Target, an AAA+ ATPase domain-containing protein from Pyrodictium delaneyi (possibly a single domain of it): MQAAAAETAALEIRSARLRWVRPLHQINIVGVMGAGKTTLLMKLWALFKRNHRPATSIYFQFERDLLDEFWEAVKSIETPYAYVAIDDISFALSRGDREFLHSLTKIRHLNRRVKKWVVATAMHYGKATLPFLRQSHTKVLLSLVEPEEIESLRWSFTVQALWDYYYVYVSDPLGHWALFNWLGQIFITRIHKPRRVRCWDIVVNGPECV

Starting design, a 72-residue minibinder: MTTKEIIKEILEDLKDNIALYIMAKRFFEAFGGDEELIRKLYKKYKKTDKDEDKISDVFFENFFDYVLKNLI

Modelled complex:
């Protein structure tokens, strides 16, 4: 009874072990306004914190004029685990916005006290933001994908998964469905509103709680 | 009950809800070989009394508990 399950789990665990020994895990989320991106950012923090203690979260509703404050918050973390949530990246990315997004790959150089980072970035759905899904280890889509756009996304998800997601979304368009590629594991789920209010440890810009 | 039987039961229960069916099918394609995970999911699934919101929440929570325990 357990032999087949054990073999499958061993294969997934070996693959997952290779990915999760890295000091930085980037999660890029692309979706339309109101799709549940901020809710997902908080749910991921709650899950990260459950398994990584002590940990510090930073929430930053993106504002170009507050980048210095953001970097100072990053440098201030004293815990070995850190979760950085960046929200509201516009679909109309300037060069400076793209430079900021790329600089996140180097975040661990700014504070060596932190042993493991998760950086979760939420961006508005658009032609300029979709390519950033390829740069992340975990990719999340929170938008209806028109069939014409499936080809541009096939490198971030499989064609079959994108069609599955399309059919899910058209059958329940108000369901807040998300397509995940979590370190190579592709699945679909709903993002439900949280059942209790949770708050970030450090807020550079934006609401303190979700 | 075998994990194959659990998977078959859940997919049959969901066959008329396209979104939940596809969600469950993709989950089982990825993780159906993990007996402990499937049995834990089934235990929680039965408590949903087939409430659609509770069903999707069960899949979300079981996947992310597994992933965060093993993949992050």
């Amino acid at each position: 009874m357990q032999a087949a399950a054990a073999e499958t789990a061993a294969l997934e665990i070996r693959s997952a072990r290779l990915r999760w020994v890295r000091p930085l895990h980037q999660i890029n989320i692309v979706g339309v306004m109101g799709a549940g991106k901020t809710t997902l950012l908080m749910k991921l923090w709650a899950l990260f914190k459950r398994n990584h203690r002590p940990a510090t979260s930073i929430y930053f509703q993106f504002e170009r004029d507050l980048l210095d404050e953001f970097w100072e918050a990053v440098k201030s973390i004293e815990t070995p685990y850190a979760y950085v949530a960046i929200d509201d990246i516009s679909f109309a990315l300037s060069r400076g916005d793209r430079e900021f997004l790329h600089s996140l790959t180097k975040i661990r150089h700014l504070n060596r006290r932190v042993k493991k980072w998760v950086v979760a970035t939420a961006m508005h759905y658009g032609k300029a933001t979709l390519p950033f899904l390829r740069q992340s280890h975990t990719k999340v889509l929170l938008s209806l994908v028109e069939p014409e756009e499936i080809e541009s996304l096939r490198w971030s998800f499989t064609v079959q998964a994108l069609w599955d997601y399309y059919y899910v979304y058209v059958s329940d368009p108000l369901g807040h469905w998300a397509l995940f590629n979590w370190l190579g594991q592709i699945f679909i789920t709903r993002i439900h509103k949280p059942r209790r209010v949770r708050c970030w440890d450090i807020v550079v810009n934006g609401p303190e709680c979700v | 009950m075998t994990t194959k039987e659990i998977i078959k039961e859940i997919l049959e229960d969901l066959k008329d809800n396209i979104a939940l069916y596809i969600m469950a099918k993709r989950f089982f394609e990825a993780f159906g070989g993990d007996e402990e995970l499937i049995r834990k999911l089934y235990k929680k699934y039965k408590k949903t009394d087939k409430d659609e919101d509770k069903i999707s929440d069960v899949f979300f929570e079981n996947f992310f508990d597994y992933v965060l325990k093993n993949l992050i």

The binder's second helix lies across target V168, W177 and I188, near the acidic D164. Its fourth helix covers a hydrophobic patch around target L44, L47, F180 and W182, bordered by the basic K43, R50 and R190. All structures and changes in binding described here come from computation, not experiment. Each variant mutates the running best, initially the starting design, and replaces it only if predicted to bind more tightly.

## Variant 1: M23Y

Binder M23 rests against target W177, I188 and T189. With tyrosine here, the design is predicted to bind much more weakly. Y23 keeps those neighbours and hydrogen-bonds to T189, but the binder shifts and loses a backbone hydrogen bond to target H192. A rigid ring probably fits this space less well than flexible methionine.

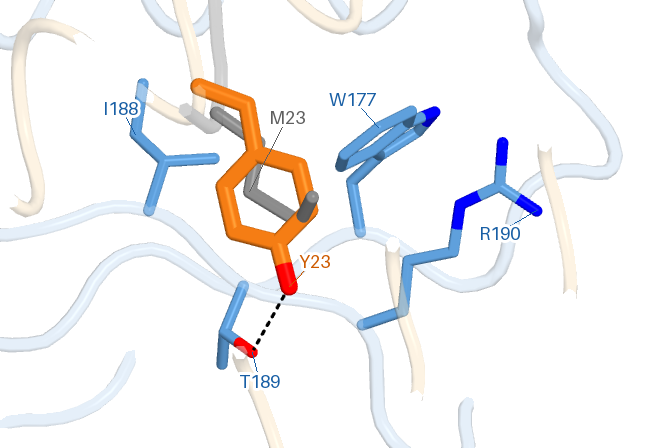
M23Y beside target W177, I188, T189 and R190, with the old side chain gray, the new one orange and target residues blue. In every panel, a dashed line is a polar contact in that particular model; only those that persist from model to model count as bonds in the text.

## Variant 2: M23F + F31W + F64M

M23 contacts target W177, I188 and T189, F31 touches target Q185, and F64 sits among target L44, L47, F180, W182 and F187. Predicted binding is weaker. The binder moves, F23 loses T189, W31 adds F187, and M64 finds no lasting partner. A ring at 23 is again suspect, though no mutation can be singled out.

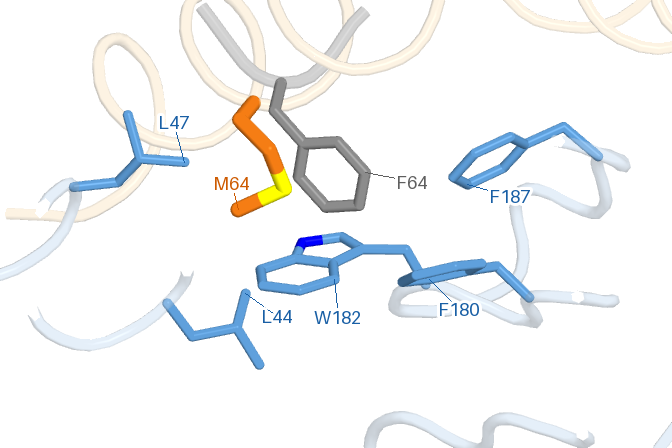
F64M with target L44, L47, F180, W182 and F187.

## Variant 3: I22T + R26Q

I22 lies against target D164 and V168, while R26 forms a salt bridge with D164 and touches target A161 and I188. The pair is predicted to bind more weakly. T22 keeps its neighbours, but Q26 loses A161 and trades the salt bridge for a hydrogen bond. Reduced nonpolar coverage at either position could be responsible.

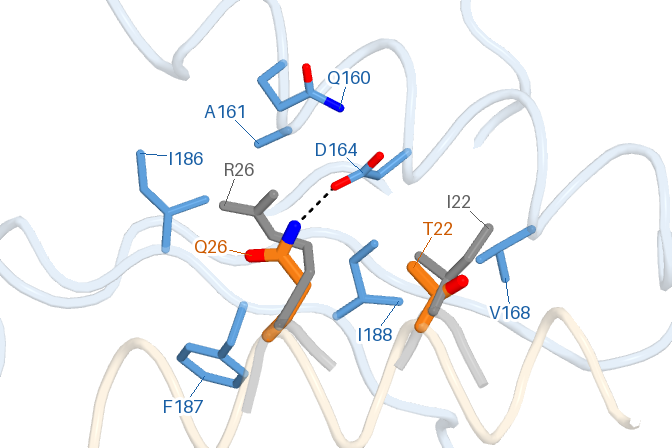
R26Q and I22T near target A161, D164, V168 and I188.

## Variant 4: R26Y

This mutation replaces only R26, the salt-bridge partner of target D164 and neighbour of A161 and I188. The variant is predicted to bind more tightly and becomes the running best. Y26 hydrogen-bonds to D164, keeps the other contacts and adds target I186. Tyrosine plausibly suits this mixed surface by offering a hydroxyl to the acid and a ring to the isoleucines. A new backbone hydrogen bond between binder A30 and target A16 may also help.

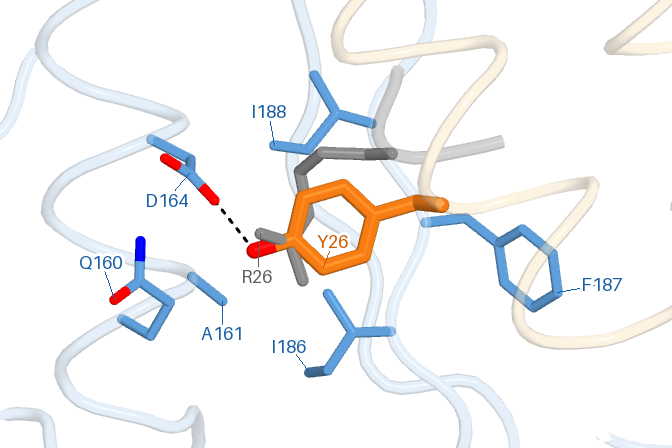
R26Y with target A161, D164, I186 and I188.

## Variant 5: Y26P

Y26, which spans target A161, D164, I186 and I188, becomes proline. The prediction is for much weaker binding. P26 only grazes I186, the binder repositions, and the backbone hydrogen bonds of binder E29 and A30 to the target disappear. Proline lacks a backbone NH and probably distorts the helix.

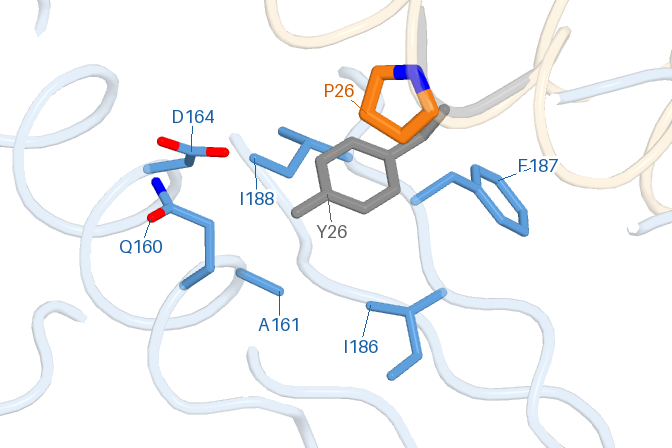
Y26P with target A161, D164, I186 and I188.

## Variant 6: I72V

The terminal I72 hydrogen-bonds through its backbone to target W20 and K116. Shortening it to valine leaves predicted binding about the same. V72 only brushes these and nearby residues, while binder S56 and D57 gain polar contacts. Either the terminal bonds contribute little or the gains offset their loss.

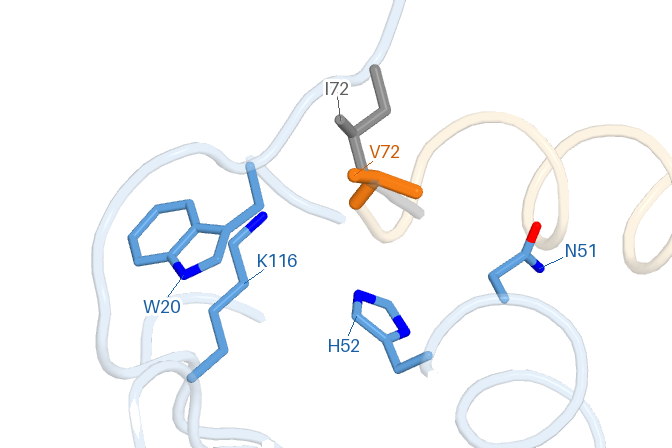
I72V near target W20, N51, H52 and K116, with the old binder laid onto the new pose.

## Variant 7: D16E + D53E + F64M

D16 grazes target Q2, D53 forms a salt bridge with target R190 and contacts H192, and F64 touches target L44, L47, F180 and W182. Together the mutations make little predicted difference. E16 has no stable contact, E53 keeps only H192, and M64 retains the two leucines. Binder F63 picks up F180, which suggests that a neighbour can partly cover for the missing ring.

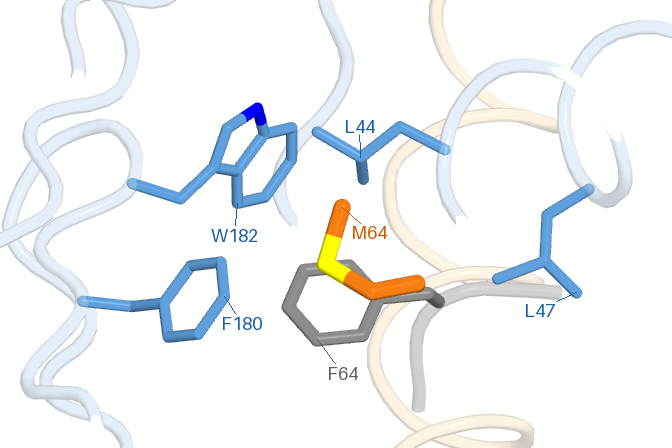
F64M with target L44, L47, F180 and W182.

## Variant 8: L20F

Binder L20 just reaches target W177. With phenylalanine, binding is predicted to be essentially unchanged. F20 lies against target W177 and R190, but binder I22 and D57 lose contacts, perhaps cancelling any benefit.

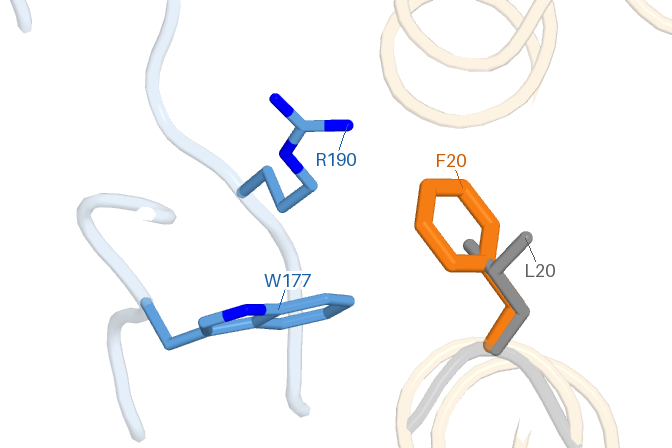
L20F beside target W177 and R190.

## Variant 9: Y26K

Lysine replaces Y26, which hydrogen-bonds to target D164 and covers A161, I186 and I188. This variant is predicted to bind more weakly. K26 forms a salt bridge with D164 and keeps both isoleucines, but A161 is lost, as are the backbone hydrogen bonds of binder E29 and A30. Like arginine, lysine trails tyrosine, possibly because a charge pair near solvent repays little of its desolvation cost.

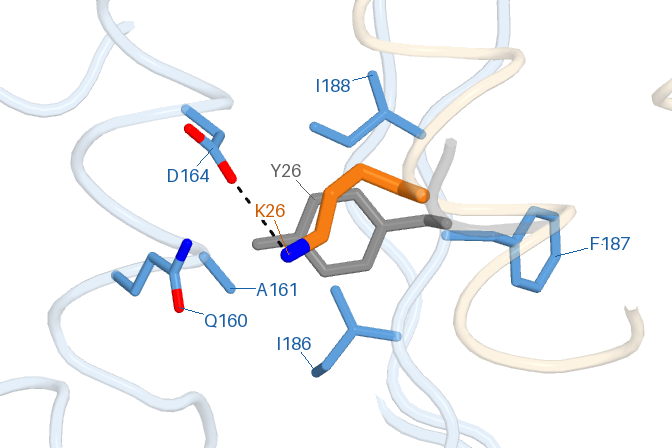
Y26K with target A161, D164, I186 and I188.

## Variant 10: V67N + L68Y + L71H

V67 touches target L18 and W182, and L71 touches target W20. Between them, L68 contacts target L47 and W182 and makes a backbone hydrogen bond to H52. Tighter binding is predicted, and all three mutations enter the running best. Y68 spreads across target L47, F48, N51, H52 and W182, whereas N67 keeps only W182 and H71 makes glancing contacts. The broad ring at 68 is a likely contributor, but its effect is not isolated, and binder M23 and Y26 also gain target F187.

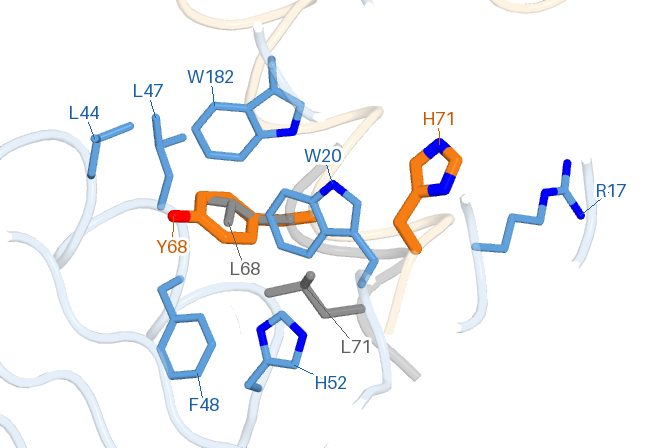
L68Y and L71H near target W20, L47, F48, H52 and W182.

## Variant 11: D57F + F60Y + K69Y

D57 touches target H192, F60 nestles among target L40, K43, L47, T189 and I191, and K69 skims target N51. The combination is predicted to bind more weakly. F57 contacts target H192 and R195, and Y69 meets target R50, but the binder shifts and Y60 leaves both leucines and T189. Its hydroxyl may be unwelcome in that largely nonpolar pocket, although the other mutations could share the blame.

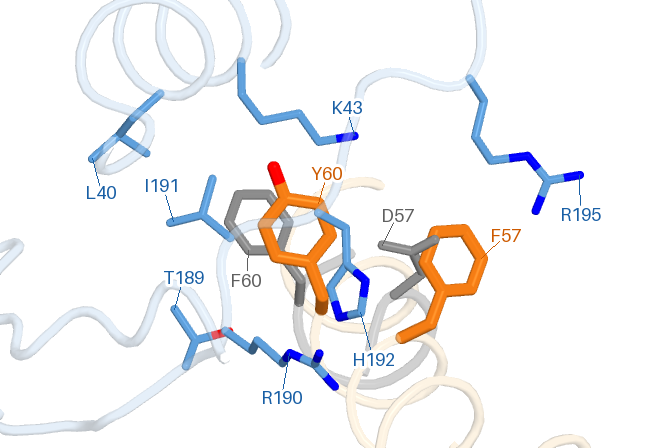
F60Y and D57F near target L40, K43, T189, I191, H192 and R195.

## Variant 12: L20Q + F60H + H71Q

Binder L20 contacts target W177, F60 fills the pocket by target L40 and L47, and H71 grazes target R17, W20 and V21. Predicted binding weakens. The binder settles differently and Q20 loses W177. H60 hydrogen-bonds to target K43 and the R190 backbone but leaves the leucines, while Q71 bonds to target W20 and the L47 backbone. The added hydrogen bonds apparently do not repay the lost hydrophobic contact.

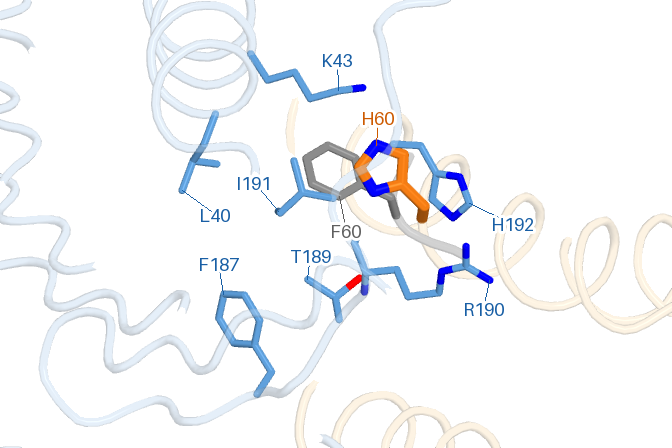
F60H with target L40, K43, T189, R190, I191 and H192.

## Variant 13: A30I + F64V

A30 touches target Q185, and F64 contacts target L44, L47, F180, W182 and F187. This pair is predicted to bind more tightly and is carried forward in the running best. I30 stays against Q185. V64 keeps L44, L47 and W182, while binder F60 now reaches F180. A smaller residue at 64 may let the helix seat better, or isoleucine may cover Q185 more fully; the variant cannot separate the two.

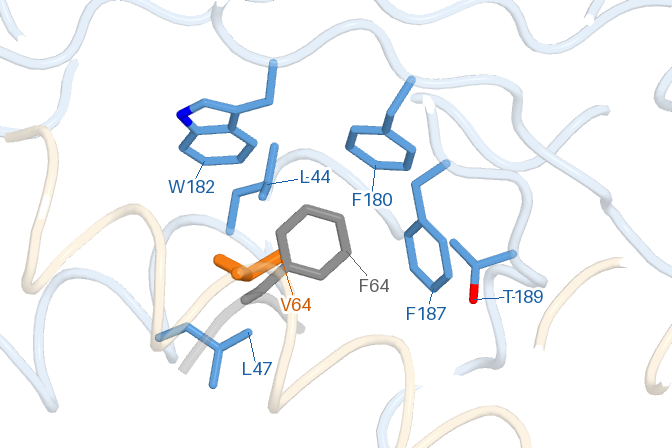
F64V with target L44, L47, F180, W182 and F187.

## Variant 14: F63Y

F63 lies against target F180, W182, Q185 and F187. Adding a hydroxyl has little effect on predicted binding. Y63 keeps the three aromatic partners and hydrogen-bonds to the backbone of W182 and Q185. Those bonds may simply replace ones the groups would make with water.

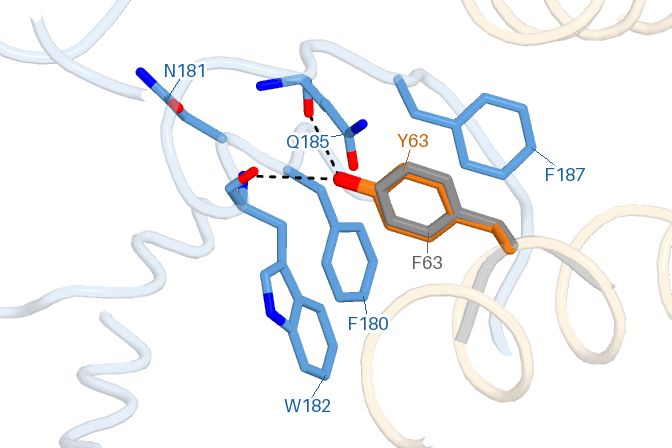
F63Y with target F180, W182, Q185 and F187.

## Variant 15: I18V + V64I + H71L

Binder I18 skims target S171, V64 contacts target L44, L47 and W182, and H71 touches target L183. The variant is predicted to bind about as tightly as the running best. V18 and I64 keep the same partners, and L71 only brushes target V21. Position 64 seems to have room for an extra carbon.

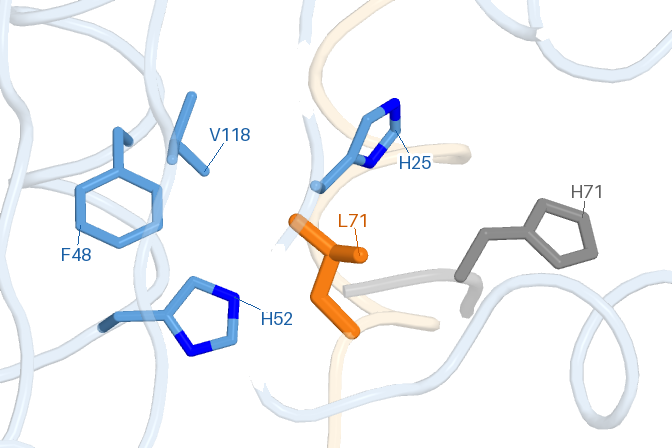
H71L near target H25, F48, H52 and V118, with the old binder laid onto the new pose.

## Variant 16: K69R

K69 rests against target N51. Arginine brings no appreciable predicted change. R69 keeps the charge and makes only slight contact with N51, consistent with a peripheral position.

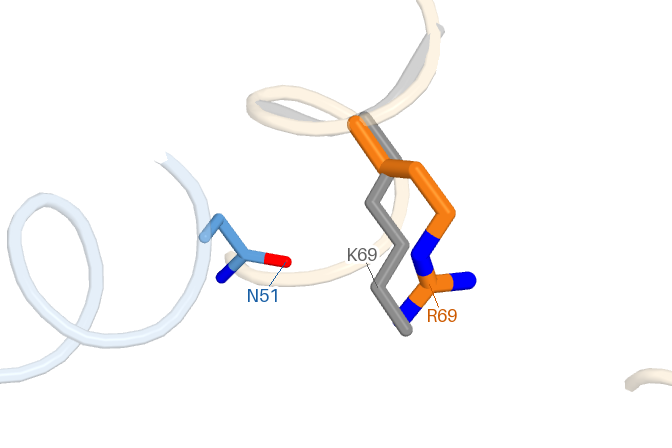
K69R beside target N51.

## Variant 17: A19P + K69N

A19 sits against target V168 and W177, and K69 against target N51. Predicted binding holds about level. P19 keeps both contacts, and N69 adds a hydrogen bond to N51. Proline is probably tolerated here because position 19 lies near the start of its helix, where the backbone NH is less needed.

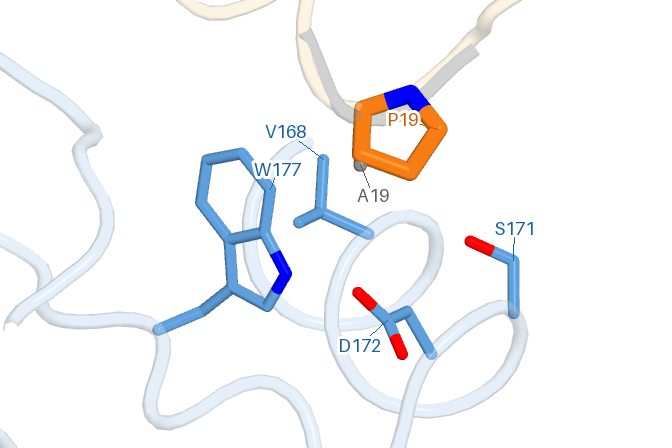
A19P with target V168, S171, D172 and W177.

## Variant 18: Y26S + E52R

Y26 hydrogen-bonds to target D164 and touches A161 and I186 through I188, while the backbone of E52 bonds to target R190. The pair is predicted to bind about equally well. S26 keeps F187 and hydrogen-bonds to the I188 backbone. R52 forms a salt bridge with target D172 but approaches the like-charged R190. These new bonds may offset the lost ring, so tyrosine is not indispensable in every setting.

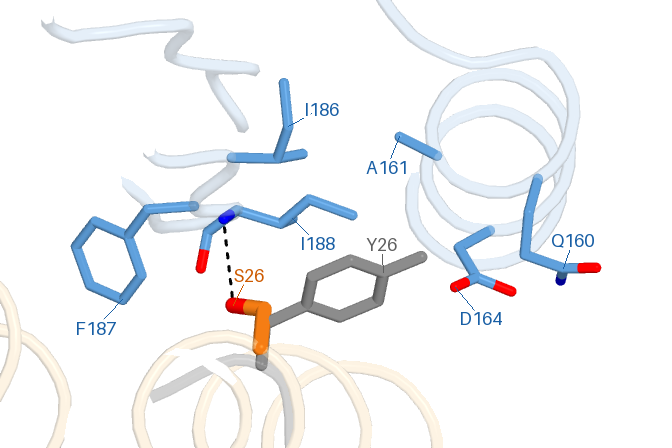
Y26S with target A161, D164, I186, F187 and I188.

## What the target asks of a binder

The overall best is variant 13, which carries R26Y + A30I + F64V + V67N + L68Y + L71H. It has a confidently modelled interface and is predicted to bind much more tightly than the starting design.

Final sequence: MTTKEIIKEILEDLKDNIALYIMAKYFFEIFGGDEELIRKLYKKYKKTDKDEDKISDVFFENFVDYNYKNHI

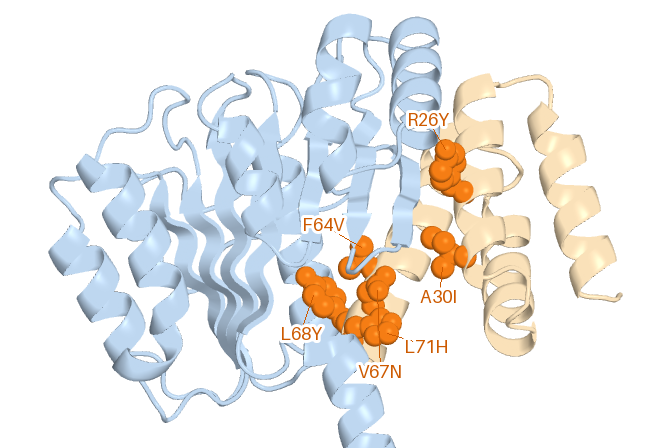
The whole final complex, with the target pale blue, the binder pale orange and side chains that differ from the start as orange spheres.

On the binder's second helix, the predictions favor flexible methionine at 23, against target W177 and I188, and nonpolar residues at 19 and 22, against target V168. At 26 they favor tyrosine over arginine or lysine for the mixed surface around target D164, although serine holds level when paired with E52R.

On the fourth helix, they favor phenylalanine at 60, by target L40 and L47, and either phenylalanine or tyrosine at 63, against target F180, W182 and F187. A branched aliphatic residue at 64 and tyrosine at 68 cover target L44, L47 and W182, though both arrived alongside other mutations. Acidic residues at 53, 57, 61 and 65 complement target R190, K43, R195 and R50 in the final model, while positions 69, 71 and 72 appear permissive.

The predictions argue against a ring at 23, proline at 26 and, less directly, polar groups at 60. Across this site, they give little reason to trade a close hydrophobic fit for an extra hydrogen bond or salt bridge.